# Shaping an antibody interface for ZraP

How can an antibody grip a surface that mixes aromatic rings with charged arginines and polar glutamines, beside a glycine-rich loop with few side chains to hold? That is the problem posed by this largely helical site on the signaling pathway modulator ZraP from Halomonas beimenensis.

Target sequence: MGPGMMGGYGPGPEYGFWSLLNDDQREQARTLMQDFRDDQYERGGEMMALQRQLMALIHAEGDIDTDAVADTQARLAELQRQIWQEHRRLHRSLFELLDEEQRRRLSPQAEE

Starting antibody Fv: VH: EVQLLESGGGLVQPGGSLRLSCAASGINLDSLYGIYWVRQAPGKGLEWIGSILNGVFSVTYYADSAKGRFTISRDNSKNTLYLQMNSLRAEDTAVYYCARESWHFIFGNPLWGQGTLVTVSS VL: DIQMTQSPSSLSASVGDRVTITCQASESIDAEYLAWYQQKPGKAPKLLIYRANILQSGVPSRFSGSGSGTDFTLTISSLQPEDFATYYCQQDPSEDTPSITFGGGTKVEIK

Predicted complex (target, then binder):
Amino acid sequence: MGPGMMGGYGPGPEYGFWSLLNDDQREQARTLMQDFRDDQYERGGEMMALQRQLMALIHAEGDIDTDAVADTQARLAELQRQIWQEHRRLHRSLFELLDEEQRRRLSPQAEE
Amino acid sequence: EVQLLESGGGLVQPGGSLRLSCAASGINLDSLYGIYWVRQAPGKGLEWIGSILNGVFSVTYYADSAKGRFTISRDNSKNTLYLQMNSLRAEDTAVYYCARESWHFIFGNPLWGQGTLVTVSS
Amino acid sequence: DIQMTQSPSSLSASVGDRVTITCQASESIDAEYLAWYQQKPGKAPKLLIYRANILQSGVPSRFSGSGSGTDFTLTISSLQPEDFATYYCQQDPSEDTPSITFGGGTKVEIK
Repeated sequence: MGPGMMGGYGPGPEYGFWSLLNDDQREQARTLMQDFRDDQYERGGEMMALQRQLMALIHAEGDIDTDAVADTQARLAELQRQIWQEHRRLHRSLFELLDEEQRRRLSPQAEE
Repeated sequence: EVQLLESGGGLVQPGGSLRLSCAASGINLDSLYGIYWVRQAPGKGLEWIGSILNGVFSVTYYADSAKGRFTISRDNSKNTLYLQMNSLRAEDTAVYYCARESWHFIFGNPLWGQGTLVTVSS
Repeated sequence: DIQMTQSPSSLSASVGDRVTITCQASESIDAEYLAWYQQKPGKAPKLLIYRANILQSGVPSRFSGSGSGTDFTLTISSLQPEDFATYYCQQDPSEDTPSITFGGGTKVEIK
């Protein structure tokens, strides 16, 4: 799994996050990315299960159980917040791999 | 070269609908990052409209001003993000930008499109 | 949502002046979620500073950011003619909320 397979590392910039990392940092970054993907697969499974439950409640015979629909929607909203938090934690963890010198290199010297 | 290009703006009457496109080149929108829409009314400041997160599946978030009227979607085969705007009002008149979130620069350069003008007028 | 209040809303300054723009959040925020943008007329905003104090690639060193908690500052140490623009602070999405908030903007005019 190379850095070029992560969409956020796209072609173009001569300096990129991956170019700043030493070999040990790259190994740590790969682990963080894998853990993130594993978490995202778990969230995806949970999201699909809740969406199926919501559809079943809406299409059930008889009157719609509005309390169960509301509860399922609330659980979906909480899951969306968890997905968001996982993205932000990944970004923070990757940034924290950089030492002070590397962080300065993210902002190369301005011309003239 | 990595670019975002908005299109689809124009003149529309109140109550009407319009779909904006944000085409990406040089980068895959199906990345781990969020992409968002920001608008700017003439002579006014910047206002976030909504975002889409990329992952195992897409998740969208909206500002209160957009909820229920605007929908963000994507077409991975065209590497394009869409903003469907319904029930348009005069206060929706603005230049609309698509952008990659500023903190994503660790994974690539920050990106903004050039903007597309939407005018809602009777 | 967090409100971002910028001041001043506009200012006029001479080339060479030190310019200071402030941004106040309605509640304490982590500095890693604070960014500054520059926008010239008819152009898309350009990121200047992220994580409150880290300069984006290609940004002149006369720009600097500082602050923590609720109070953040953008400083231009020696104003140049090309710095005529409107400046926005932005709260990036935090771990708790996906929403993005911009300050109202500060228009800098050069005499």

All structures here are modeled, and every verdict on binding is a prediction drawn from them, not a measurement. HC and LC mark the antibody's heavy and light chains, each numbered sequentially; residues without a prefix belong to ZraP. Each mutant is built on and compared with the working design, the best so far.

## HC F57K, HC F107K and LC L55I

What happens when two phenylalanines become lysines and a leucine becomes isoleucine? HC F57 rests against R43, G44, M47 and I83, HC F107 covers G8 and Y9, and LC L55 makes a backbone hydrogen bond with S107.

Predicted affinity falls, and the edits are dropped. The mutant cannot be placed reliably, but trading aromatic packing for positive charge is a plausible cost.

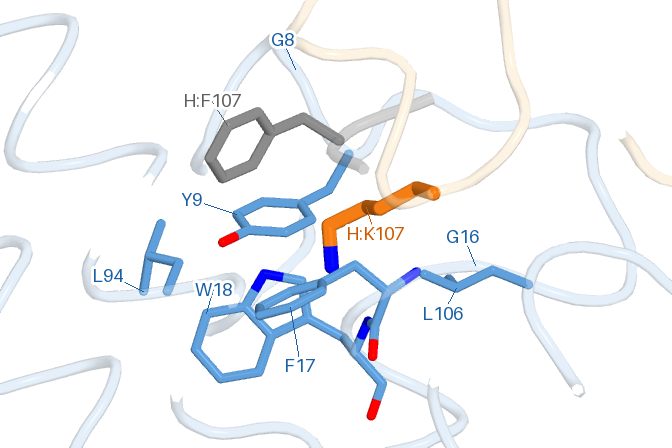
HC F107K is overlaid on the earlier pose near G8, Y9 and F17, with the old side chain gray, the new one orange and target residues blue. Only one of the repeated predictions is pictured each time, with dashes for its possible hydrogen bonds; the description keeps to bonds found in a majority of the models.

## HC W103Y

Can tyrosine stand in for HC W103, which lies against H91?

Predicted affinity is about level, so tryptophan stays. Tyrosine keeps H91 and adds R88, perhaps offsetting packing lost elsewhere as the pose shifts.

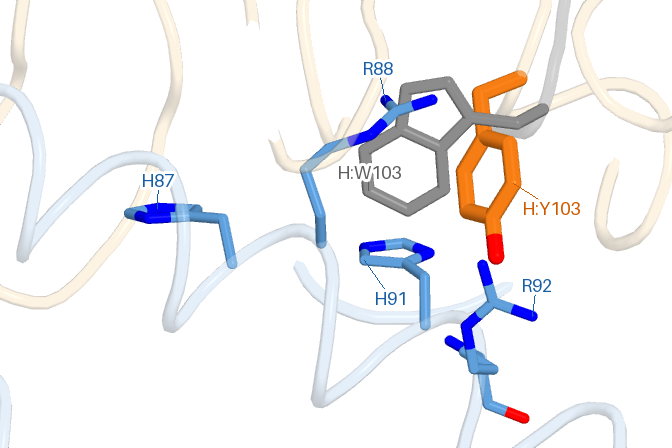
HC W103Y is shown with H87, R88, H91 and R92.

## HC N54L, LC E32D, LC D92E and LC T97S

What comes of a new leucine and three conservative swaps? HC N54 and LC T97 make backbone hydrogen bonds with H87 and W84, respectively. LC E32 forms a salt bridge with R92, and LC D92 grazes R88.

The combination is expected to enhance affinity greatly and becomes the working design. LC S97 retains the W84 bond, while the other new residues make little or no contact. In the shifted pose, HC Y61 hydrogen-bonds to the W84 backbone and HC W103 reaches R92. Better overall seating may be responsible, though no single edit can be credited.

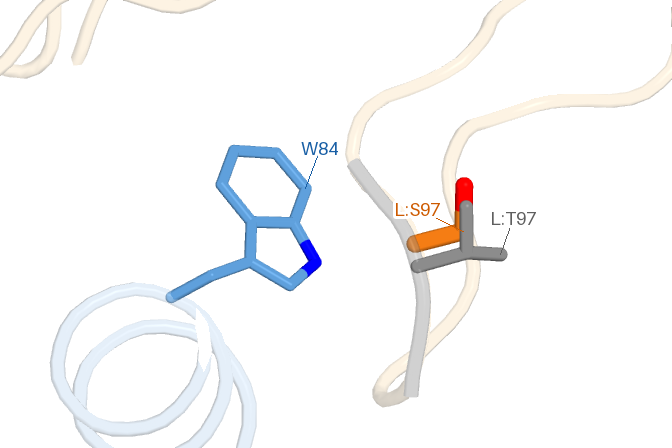
LC T97S appears beside W84.

## HC Y33F, HC G108L and LC E95Y

How do three less polar residues fare? HC Y33 contacts Y9, HC G108 brushes Y15, and LC E95 lies along R88 while pairing with the charge of R92.

This mutant is predicted to bind worse and is set aside. HC L108 meets L106 and LC Y95 hydrogen-bonds to R89, but HC F33 finds no steady partner. Losing that packing and the salt bridge may outweigh the gains.

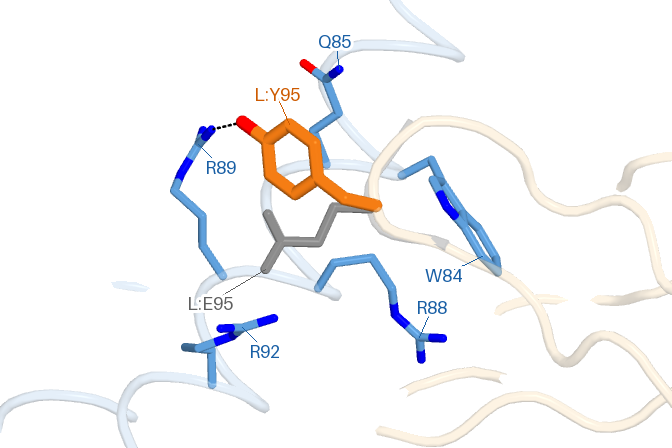
LC E95Y is shown with Q85, R88, R89 and R92.

## HC F57Y

What does an added hydroxyl do to HC F57, whose ring sits among Q40, R43, G44 and I83?

It is expected to hurt badly, so phenylalanine remains. Tyrosine keeps only Q40 and G44, and the shifted pose loses the bonds from HC Y61 and LC S97 to W84. The niche probably accommodates a polar tip poorly.

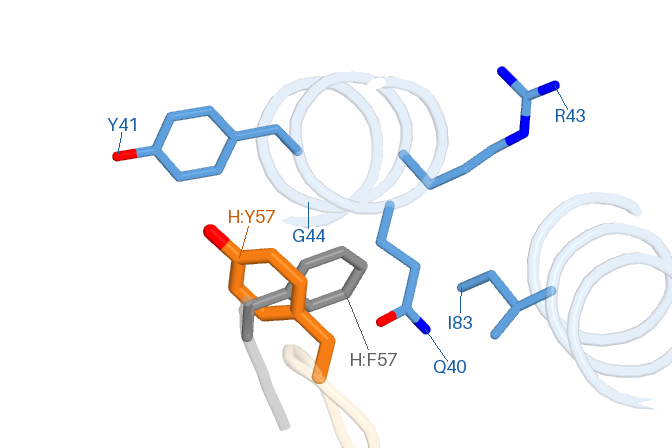
HC F57Y appears among Q40, R43, G44 and I83.

## HC F57Y, HC F107I and LC E95P

Does that tyrosine behave differently alongside isoleucine and proline edits? HC F57 starts in the same niche, HC F107 now touches H91 and L94, and LC E95 engages R88 and R92.

Predicted affinity again falls steeply, and nothing is kept. No dependable pose emerges. HC F57Y could account for the loss, leaving its companions' effects unknown.

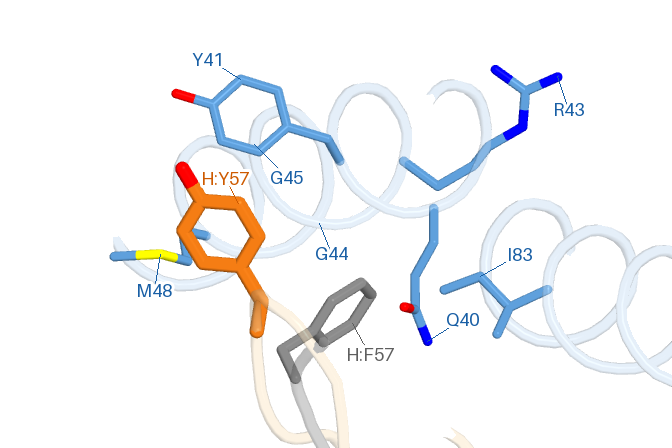
HC F57Y is drawn near Q40, G44, M48 and I83.

## HC S31P, HC R100Y and LC D96E

What follows from adding a proline, replacing an arginine and lengthening an acid? HC S31 skims G8, HC R100 forms a salt bridge with E14, and LC D96 hydrogen-bonds to Q85.

The mutant is inferior by the score and is discarded. It adopts a different pose, where HC P31 and HC Y100 lack steady contacts and LC E96 only grazes R81. The lost polar pairings may have helped orient the antibody.

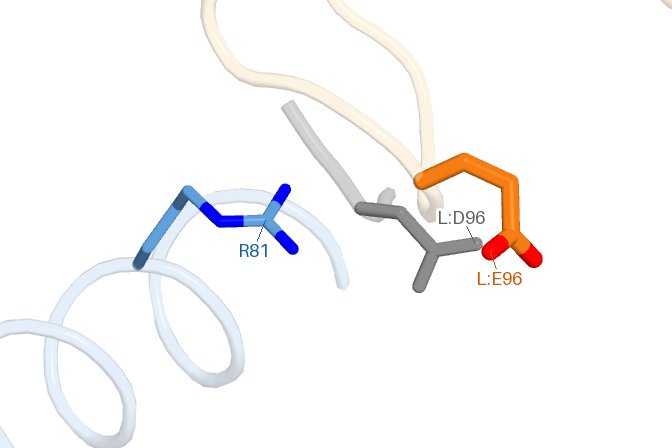
LC D96E is shown near R81, with the old binder overlaid on the new pose.

## HC L54R, HC G55R, HC N109H and LC S97T

How does the site respond to two arginines, a histidine and a restored threonine? HC L54 and HC G55 lightly touch the G7–Y9 stretch, HC N109 has no steady partner, and LC S97 makes a backbone bond with W84.

These edits are expected to reduce affinity sharply and are rejected. The pose is uncertain, so crowding or repulsion from the arginine-rich target is only a guess.

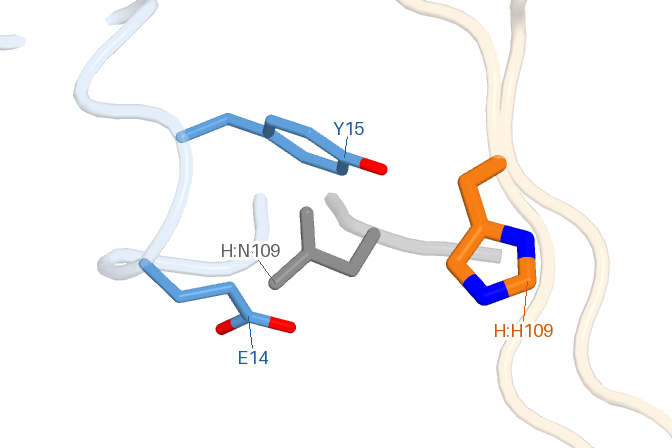
HC N109H is overlaid on the earlier pose beside E14 and Y15.

## HC G55S, HC W103S, LC R51P and LC E95M

What if two serines, a proline and a methionine arrive together? HC G55 brushes G7 and Y9, HC W103 contacts H91 and R92, LC R51 leans on F95, and LC E95 engages R88 and R92.

Predicted binding hardly changes, and the working design stands. HC S103 retains H91, LC P51 retains F95, and HC S55 skims Q40. LC M95 spreads across Q85, R88, R89 and R92. That packing, with a new salt bridge from LC E92 to R88, may compensate for the lost charge pair.

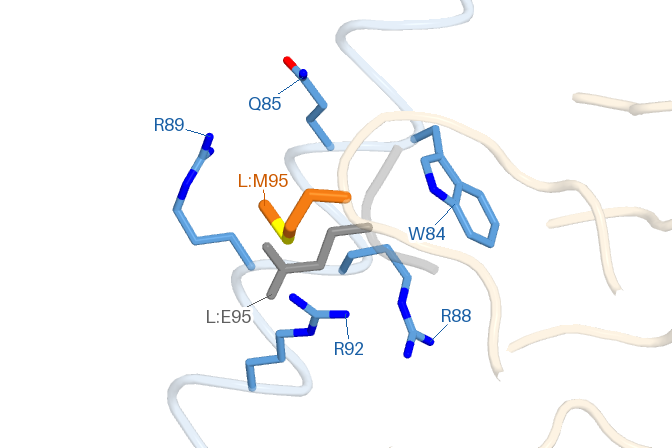
LC E95M appears with Q85, R88, R89 and R92.

## HC H104Y

Does tyrosine make a difference at HC H104, which has no steady target contact?

Predicted affinity rises, and the edit is carried forward. Tyrosine hydrogen-bonds to R92 and lies against both R92 and F95. Its longer reach and hydroxyl-tipped ring seem suited to this mixed patch, even though HC E101 loses its salt bridge with R88.

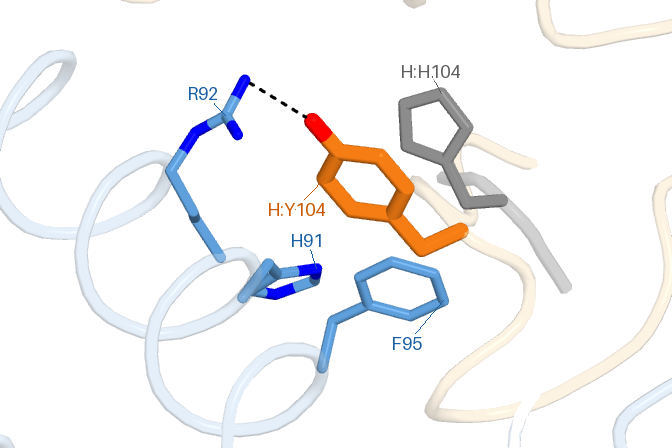
HC H104Y is shown with H91, R92 and F95.

## HC L53Y, LC Y33L, LC Y50W and LC D96E

What does redistributing aromatic rings and extending an acid do? HC L53 touches W84 and H87, LC Y33 hydrogen-bonds to R92, LC Y50 grazes S107, and LC D96 bonds to Q85.

The set is expected to hurt and is left behind. LC W50 settles against S107, but HC Y53 misses H87 and both hydrogen bonds disappear, probably a net loss.

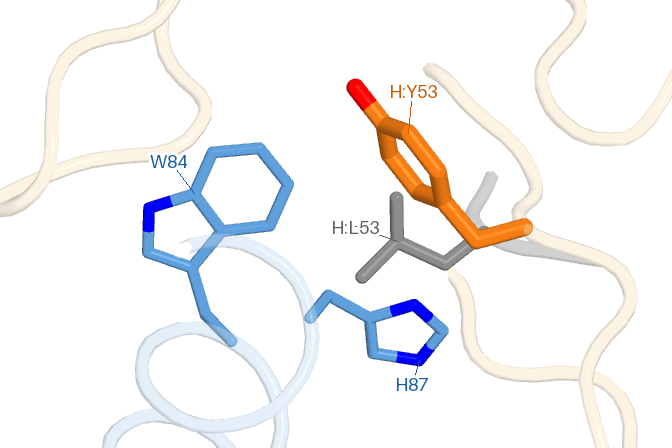
HC L53Y is drawn beside W84 and H87.

## HC F107V

Can valine take over from HC F107, which rests on H91?

The mutant is predicted to bind worse, so the ring stays. Valine contacts F95 instead, and HC Y61 loses its W84 backbone bond as the pose shifts. The larger side chain may help seat the wider interface.

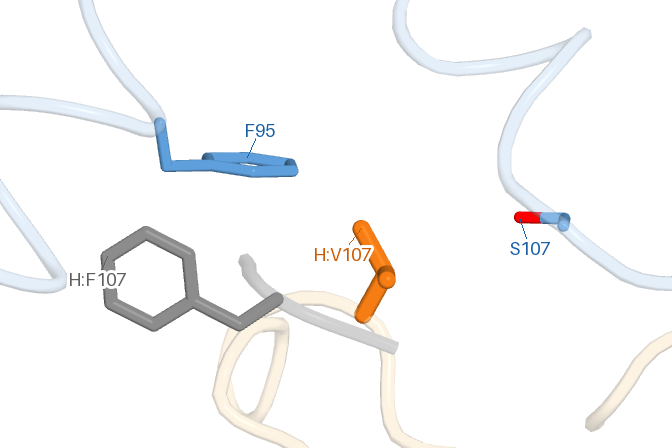
HC F107V appears near F95 and S107, with the old binder overlaid on the new pose.

## HC L53F

How does phenylalanine compare with HC L53, nestled against W84 and H87?

It is far inferior by the score, and leucine is retained. Like tyrosine here, it keeps W84 but loses H87. HC W103 also leaves H87, and the HC Y61 bond to W84 breaks. A flat, bulky ring seems to fit this space poorly.

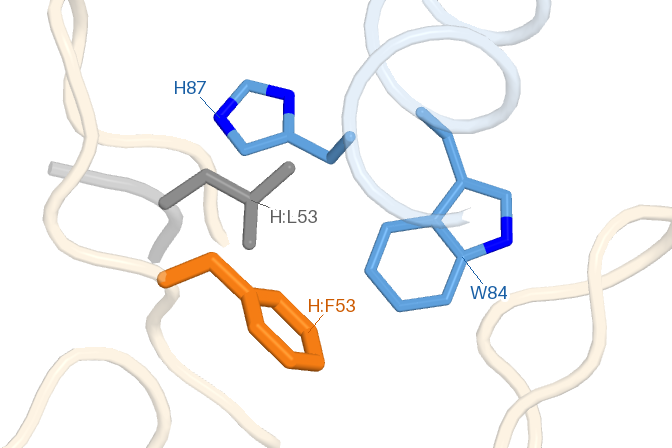
HC L53F is shown with W84 and H87.

## HC R100H, LC D32Y, LC S97W and LC P98W

What is the effect of a histidine and three large aromatics? In the current pose, HC R100 lacks a steady partner and LC D32 forms a salt bridge with R92. LC S97 makes a backbone bond with W84, and LC P98 presses against that same residue.

Predicted affinity falls a long way, and the edits are abandoned. The light-chain rings all find contacts, including F95, R88 and R81, but HC L53 leaves H87 and HC F57 leaves Q40. The added bulk may push the heavy chain out of position.

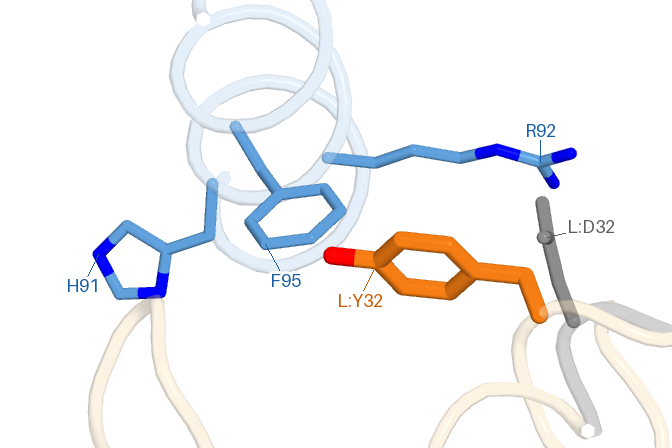
LC D32Y appears near H91, R92 and F95, with the old binder overlaid on the new pose.

## HC N28T, HC L32G and LC S94T

What do two threonines and a glycine change? Neither HC N28 nor HC L32 touches the target steadily, while LC S94 makes a backbone bond with W84.

Together they are expected to help, and all are kept. LC T94 preserves the bond, HC T28 stays unengaged, and HC G32 brushes G8, Y9, H87 and H91. As the pose shifts, HC Y33 meets Y15 and bonds to the G12 backbone, and HC V56 gains a backbone bond with Y9. Glycine may make room for the target's loop, though its effect is not isolated.

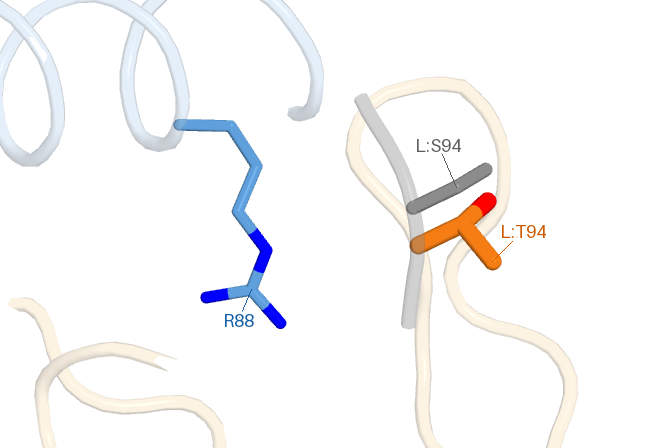
LC S94T is shown with R88.

## What does ZraP want from a binder?

The best design combines HC N28T, HC L32G, HC N54L and HC H104Y with LC E32D, LC D92E, LC S94T and LC T97S. It is predicted to bind far better than the starting antibody.

Final antibody Fv: VH: EVQLLESGGGLVQPGGSLRLSCAASGITLDSGYGIYWVRQAPGKGLEWIGSILLGVFSVTYYADSAKGRFTISRDNSKNTLYLQMNSLRAEDTAVYYCARESWYFIFGNPLWGQGTLVTVSS VL: DIQMTQSPSSLSASVGDRVTITCQASESIDADYLAWYQQKPGKAPKLLIYRANILQSGVPSRFSGSGSGTDFTLTISSLQPEDFATYYCQQEPTEDSPSITFGGGTKVEIK

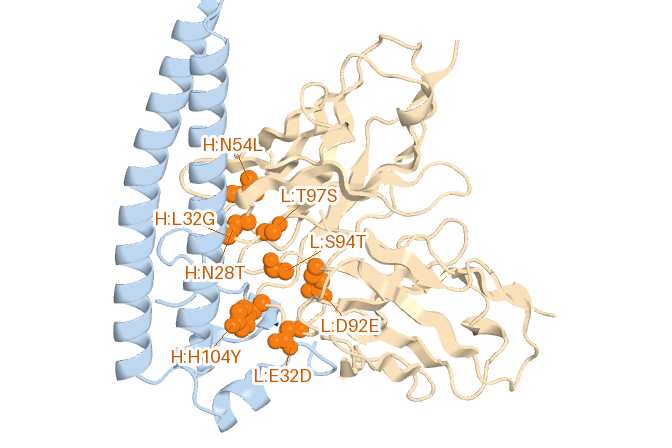
The final complex shows ZraP in pale blue and the antibody in pale orange, with side chains that differ from the start as orange spheres.

The predictions favor closely fitted nonpolar side chains: leucine at HC 53 against W84 and H87, phenylalanine at HC 57 beside G44 and I83, and phenylalanine over valine at HC 107. Tyrosine at HC 104 suits the patch formed by R92 and F95. HC W103 makes broad contact in the final model, although earlier poses tolerate its replacement.

Around this packing, the modeled interface holds W84 through backbone hydrogen bonds involving HC Y61, LC T94 and LC S97. Acids at HC 101 and LC 95 pair with R88 and R92, LC D96 bonds to Q85, and HC R100 pairs with E14.

The predictions argue most clearly against a ring at HC 53 or a hydroxyl on the HC 57 ring. With less certainty, since those edits come in groups, they also disfavor extra positive charge at the interface and bulky residues at LC 97 and LC 98.